A binder to the PTS EIIB type-1 domain-containing protein from Mycoplasmopsis faces a chemically mixed site. Its strands and loops set hydrophobic side chains among serines and basic residues, while a helical stretch nearby is rich in aromatics. The problem is to cover the greasy surfaces without leaving polar groups stranded.

Target sequence: MTTGDKWKIATLTIFTLGFCWVYWSVKNKKVKKLKKGEINKLDSSMDTLELINLLGGKSNISSVSNTISRIKVIINDKSIVQKDKLEQLKYVSGIMISSNNVSLVVGDYAKKLSEELNNEIAK

Starting design, a three-helix minibinder of 79 residues: SLEAEIFKLLEKHFKFLENIFKSANKNSKKAKEIVKSFAKIIHETFKAPVEKLGIFSEEFIKDMDELKEEFLKVIDELN

A model of the two together, with the target as the first chain:
Amino acid sequence: MTTGDKWKIATLTIFTLGFCWVYWSVKNKKVKKLKKGEINKLDSSMDTLELINLLGGKSNISSVSNTISRIKVIINDKSIVQKDKLEQLKYVSGIMISSNNVSLVVGDYAKKLSEELNNEIAK
Amino acid sequence: SLEAEIFKLLEKHFKFLENIFKSANKNSKKAKEIVKSFAKIIHETFKAPVEKLGIFSEEFIKDMDELKEEFLKVIDELN
């Protein structure tokens, strides 16, 4: 079996699982319509100082912004970012690091966490 | 939330592609293009039902597009 065949199989598997997952999630959405308010405070496990340290410190952070589900952190030097420890944070579901950007999938806390990080950095 | 679960799953698929690329015998330009092609397919596979269901905001769909672009950049930088 060639490398190309393995890639084709992986793609087909991912396509099937992704589609079924979205369909199933929509069918179960009726479950809870509930978390509608904006999140006004962080969960107790979310330590902004720890997060800043894992990102390489205040000096390594150029800017912090957010989307609906992600924090986007512009960094100076990705080599001092502690990727493995960031991935171990319970509130981080995923991480993507490029040469100038660390993107953390944090879910519904994205806006509030971004705000608290900016507040801490400004101190 | 449902948006967070979709992003988590999409990022896991991208992480799987990254790991396969790193496991390749050689980090070549051709291997990068193959991985980037798969990333685009995965993105469209997730995006199509998200758009068809019509319950997700344009901001969420834009965020999915941005996640893919960020991943493509990560692969390009793995030289």

All structures and binding changes described here are computed predictions, not laboratory observations.

## Mutant 1

With K73E and V74K, the mutant underperforms the starting design in silico. Binder Lys73 and Val74 originally just graze target Ser98, with the valine also near Ile97. The mutant cannot be placed reliably on the target, so its contacts offer no explanation.

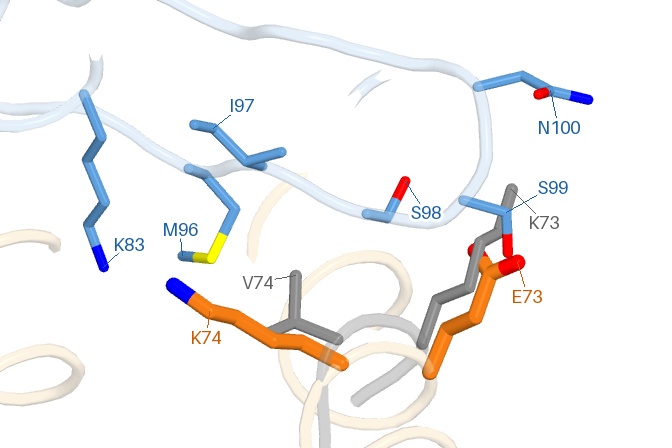
V74K and K73E near target Lys83, Met96, Ile97 and Ser98, with old side chains gray, new ones orange and target residues blue. Here and below, any dashes link polar atoms that lie close in one sampled model; the text goes by what most predictions agree on, which may be fewer bonds.

## Mutant 2

F7I with F38R outperforms the starting design by a wide margin in silico and becomes the current lead. Binder Ile7 keeps the phenylalanine's contact with target Arg70 but leaves Ser69 and Val105, while Arg38 stays on target Trp7 and leaves Thr11. Elsewhere, the binder's Phe60 reaches target Ile68 and its Lys73 hydrogen-bonds to target Asn100. Removing a bulky ring may let the helices settle better, though neither substitution is tested alone.

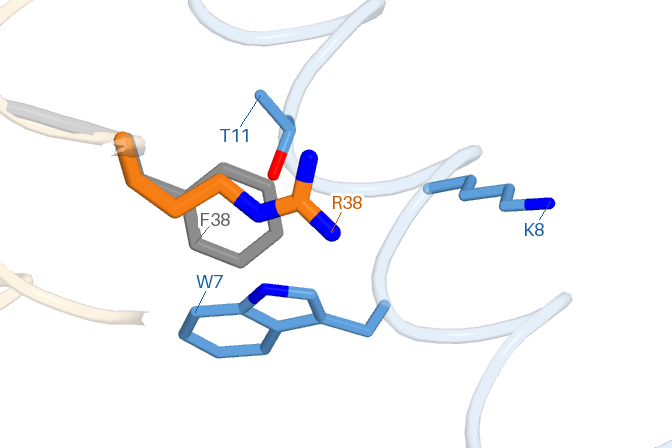
F38R beside target Trp7, Lys8 and Thr11.

## Mutant 3

Combining I6F, L53R and V74Y gives a mutant that greatly underperforms the current lead in silico. Binder position 6 moves from target Trp21 to Tyr23 and Trp24, and position 53 leaves target Val26. The new tyrosine rests on target Met96, which valine only brushed, but the pose shifts and binder Phe14 and Leu67 lose that methionine, possibly through crowding.

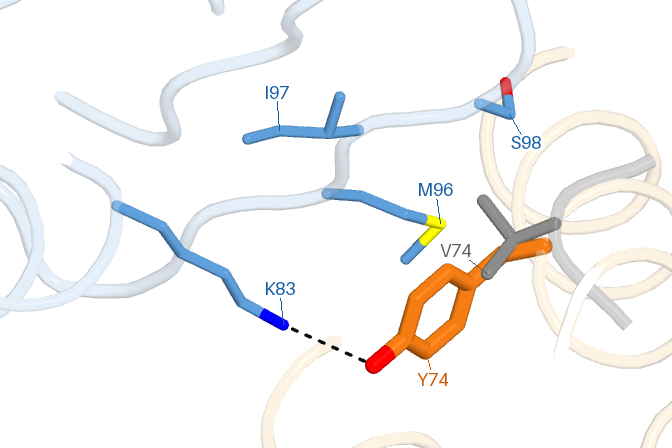
V74Y near target Lys83, Met96, Ile97 and Ser98.

## Mutant 4

E11Y, R38W and T45V together match the current lead in silico and are not kept. Binder Tyr11 retains the glutamate's contacts with target Gly94 and Val105, adds Ile95 and Met96, and hydrogen-bonds to the Ile95 backbone. Binder positions 38 and 45 merely change partners. The lost salt bridge between binder Lys15 and target Glu87 may offset any gain.

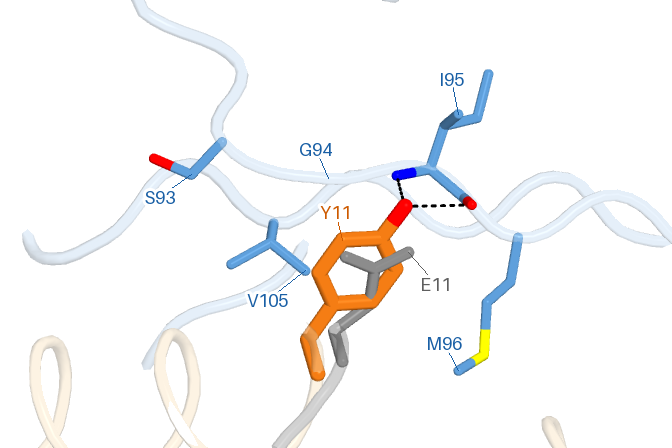
E11Y against target Gly94, Ile95, Met96 and Val105.

## Mutant 5

The mutant carrying P49I, I55W and D63A underperforms severely in silico. In the lead, binder Pro49 touches target Phe19 and Val22, while binder Asp63 hydrogen-bonds to target Thr67 and pairs with Arg70. Alanine can make neither polar interaction, a plausible cost, but the mutant has no dependable pose to confirm it.

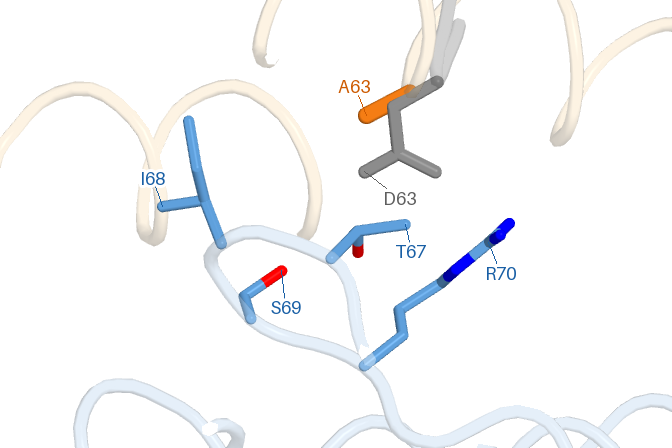
D63A near target Thr67, Ile68, Ser69 and Arg70.

## Mutant 6

E11Y, L53E and L67M jointly outperform the current lead in silico, and all are carried forward. Binder Tyr11 extends the glutamate's footprint to span target Ser93 through Met96, again bonding to the Ile95 backbone. Binder Met67 keeps leucine's contacts with target Arg70 and Met96, whereas position 53 releases target Val26. A ring that both covers and hydrogen-bonds to a strand seems well suited here, although mutant 4 shows that it does not guarantee a gain.

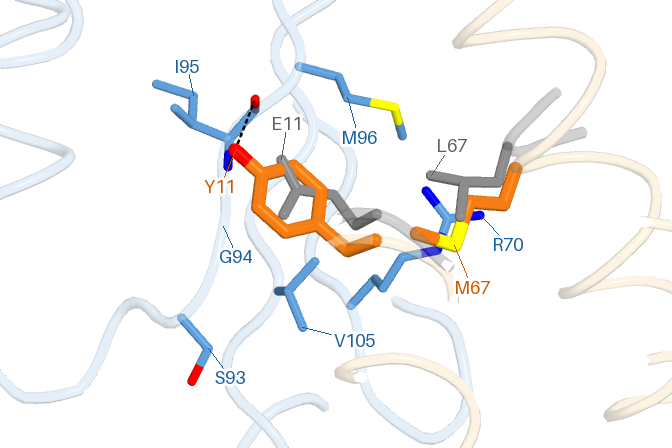
E11Y and L67M with target Arg70, Ile95, Met96 and Val105.

## Mutant 7

Y11W with F60Q underperforms the new lead in silico. Binder Trp11 preserves the backbone hydrogen bond but no longer packs against target Ile95 or Met96, and the pose moves. Binder Gln60 still touches target Ile68. Either an ill-fitting indole or a polar partner for the isoleucine could be responsible.

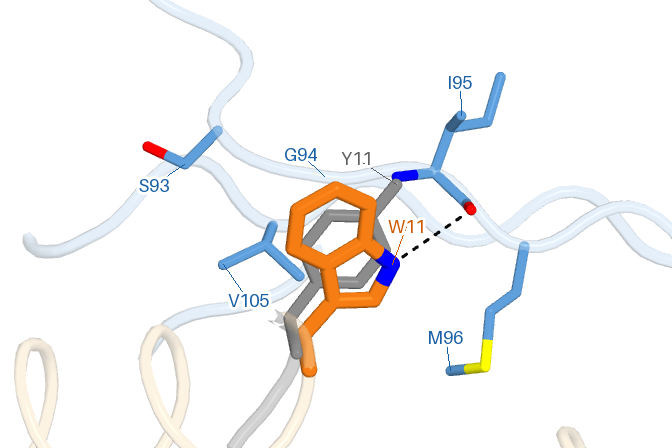
Y11W beside target Ser93, Gly94, Ile95 and Met96.

## Mutant 8

After I6V, P49M and E77H, the design underperforms in silico. Binder Glu77 forms a salt bridge with target Lys78 and hydrogen-bonds to the side chain and backbone of Ser99, whereas histidine only skims that serine. In the shifted pose binder Met49 finds target Cys20 and Trp21, apparently without making up the loss.

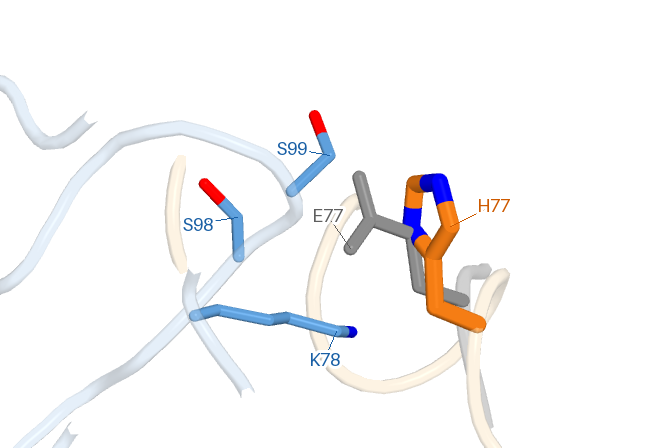
E77H near target Lys78, Ser98 and Ser99.

## Mutant 9

K15I, F56Y and E77F make a mutant that underperforms by a large margin in silico. Binder Phe77 still lies against target Ser98 and Ser99 but lacks the glutamate's polar bonds, and position 15 loses its salt bridge to target Glu87. Binder Tyr56 scarcely reaches target Asn28. Packing seems a poor replacement for these charge pairs.

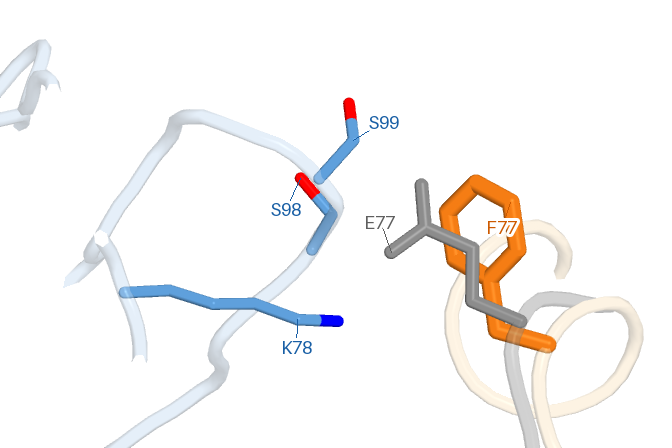
E77F with target Lys78, Ser98 and Ser99.

## Mutant 10

With E3L, E53D and D63P, the mutant heavily underperforms in silico. The pose shifts, binder Leu3 settles on target Ile68, and binder Asp53 pairs with target Lys27. However, position 63 loses its bonds to target Thr67 and Arg70, and proline may also distort the binder's third helix.

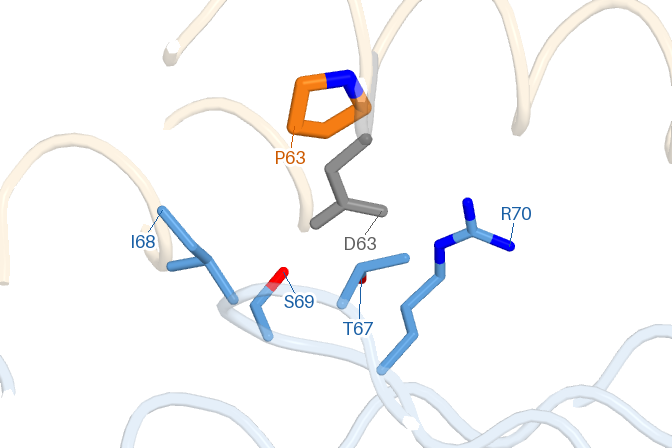
D63P beside target Thr67, Ile68, Ser69 and Arg70.

## Mutant 11

The combination of H13N, R38V and E77L underperforms sharply in silico. Binder Asn13 grazes target Thr16 and Leu17, and binder Val38 meets target Thr13, where neither position had a steady partner. Leucine at 77 keeps the packing but forfeits the bonds to target Lys78 and Ser99, again suggesting that the carboxylate matters.

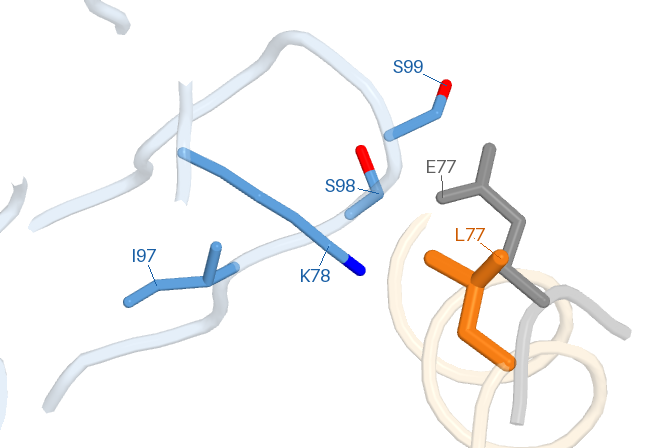
E77L near target Lys78, Ile97, Ser98 and Ser99.

## Mutant 12

H13N, R38Y and D65P together greatly underperform the current lead in silico. None of the replaced residues steadily touches the target, and the mutant's placement is uncertain, so contacts do not explain the result. Proline may disrupt the third helix close to binder Asp63.

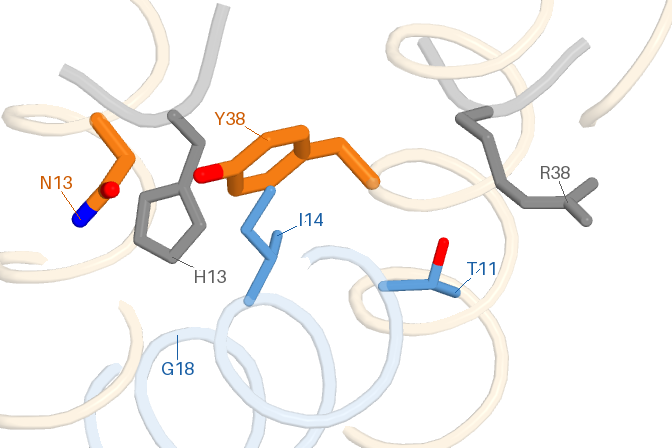
H13N and R38Y, laid onto the earlier design's pose, near target Thr11, Ile14 and Gly18.

## Mutant 13

The mutant bearing L2M, I20K and T45S outperforms in silico and becomes the current lead. Binder Met2 rests against target Lys29, where leucine only brushed Trp21 and Ser25. Binder Lys20 gains contact with target Trp7, while position 45 stays off the interface. The reach of long, flexible side chains may help, but their contributions cannot be separated.

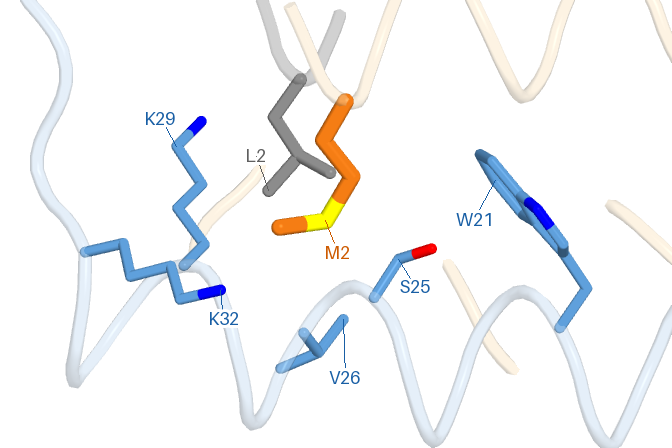
L2M among target Trp21, Ser25, Val26 and Lys29.

## Mutant 14

I41K with K73Q is level with the current lead in silico and is not adopted. Binder position 41 has no stable contact in either form. Binder Gln73 loses lysine's hydrogen bond to target Asn100 and most of its contact with Ser98, suggesting that these are dispensable.

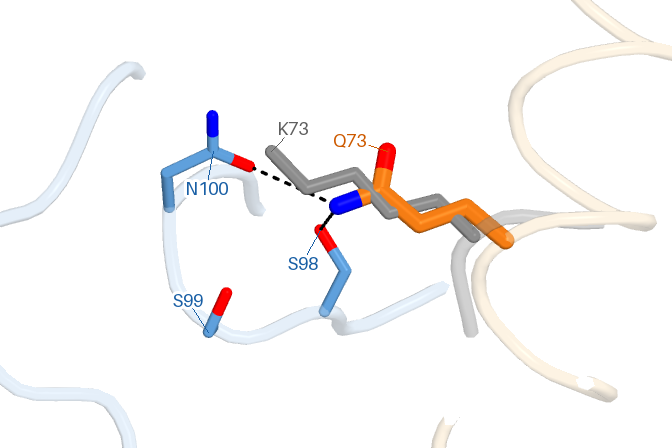
K73Q beside target Ser98, Ser99 and Asn100.

## Mutant 15

M2Q, I42K and E53A leave performance about unchanged in silico, so the lead stands. The pose shifts, and the substituted positions lose target Lys29, a faint contact with Phe15, and Val26, respectively. These contacts with the target's helical stretch appear to matter little.

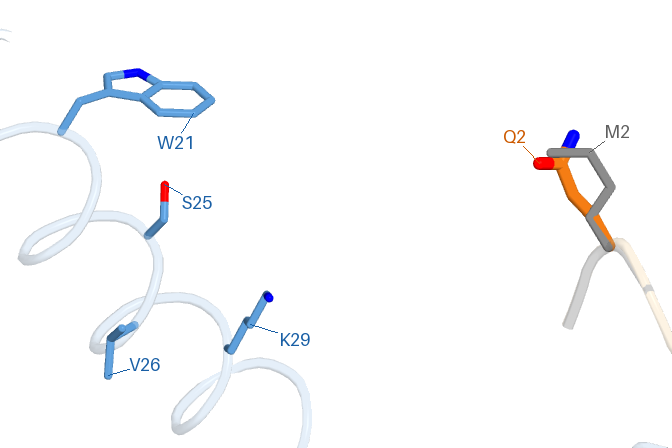
M2Q near target Trp21, Ser25, Val26 and Lys29.

## Mutant 16

Given L17Y, D63Q and E77I, the design underperforms severely in silico. Binder Tyr17 gains hydrogen bonds to target Thr11, and binder Gln63 bonds to target Thr67 and Ser69. Yet position 63 loses its salt bridge to target Arg70, and position 77 its bonds to target Lys78 and Ser99. Neutral hydrogen bonds apparently cannot compensate for the missing carboxylates.

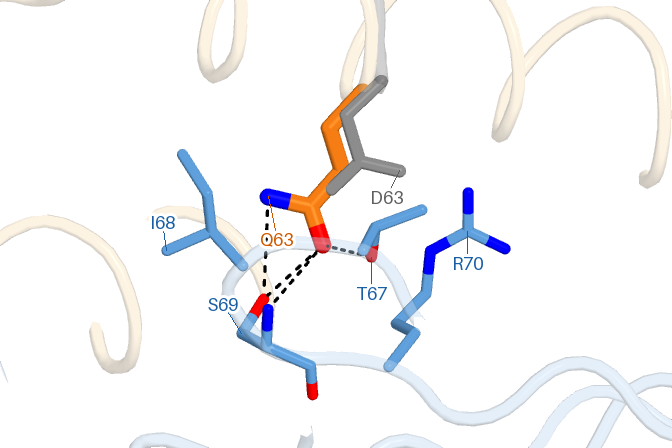
D63Q with target Thr67, Ile68, Ser69 and Arg70.

## Mutant 17

I41A paired with V74K underperforms in silico. Binder position 41 remains away from the target, while position 74 trades packing against target Met96 for proximity to Lys83, and the pose shifts. Repulsion between the lysines and lost hydrophobic contact are both plausible causes.

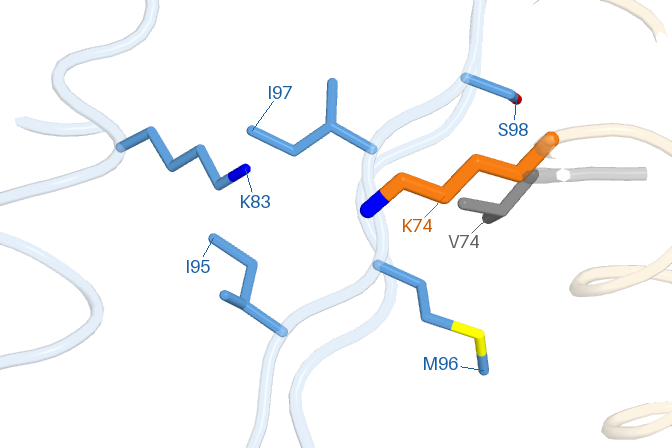
V74K near target Lys83, Ile95, Met96 and Ile97.

## Mutant 18

H13N, K20I and V74S yield a mutant that underperforms the current lead in silico. Binder Asn13 grazes target Phe15, and position 20 moves from target Trp7 to Lys8. Binder Ser74 loses valine's contact with target Met96, perhaps because it is too small and polar to cover it.

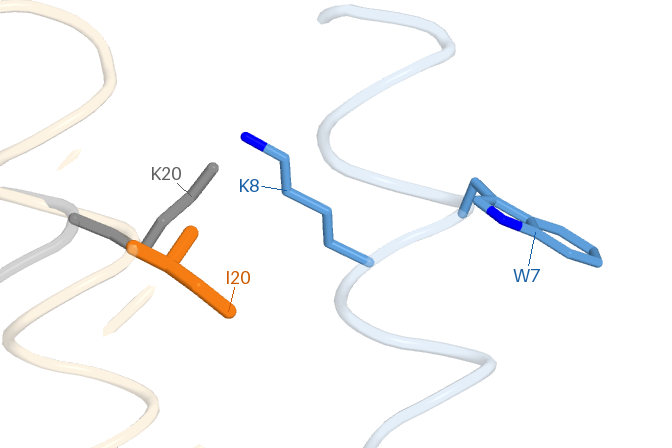
K20I beside target Trp7 and Lys8.

## What the target favors

The best design overall is mutant 13, which carries L2M, F7I, E11Y, I20K, F38R, T45S, L53E and L67M. It far outperforms the starting design in silico, with a confidently predicted interface.

Final sequence: SMEAEIIKLLYKHFKFLENKFKSANKNSKKAKEIVKSRAKIIHESFKAPVEKEGIFSEEFIKDMDEMKEEFLKVIDELN

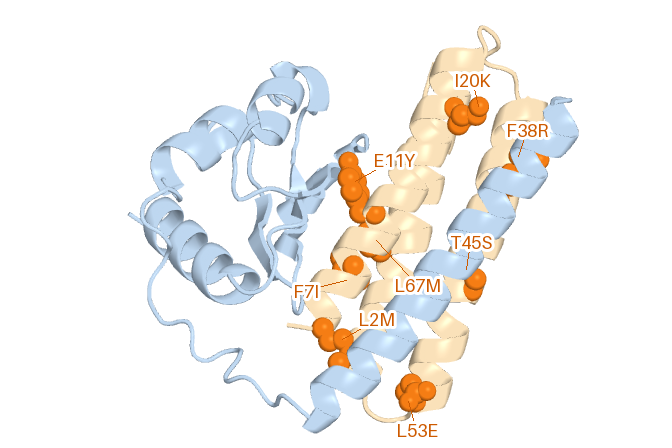
The whole final complex, with the target pale blue, the binder pale orange and side chains that differ from the start as orange spheres.

The predictions favor a hydrophobic patch flanked by acidic residues. Binder Tyr11, Met67, Phe71 and Val74 gather around target Met96, with the tyrosine also bonding to the Ile95 backbone, and binder Ile7 covers target Arg70 and Val105. Among the binder's carboxylates, Asp63 engages target Thr67 and Arg70, Glu77 engages target Lys78 and Ser99, and Glu66 and Glu70 pair with target Lys72. Contacts with the target's aromatic helical stretch seem more forgiving.

Because the substitutions come in groups, these preferences are inferences. The predictions argue against removing the acids at binder positions 63 and 77, placing proline in the third helix, enlarging Tyr11 to tryptophan, or replacing the compact, hydrophobic Val74 with a basic, bulky or small polar side chain.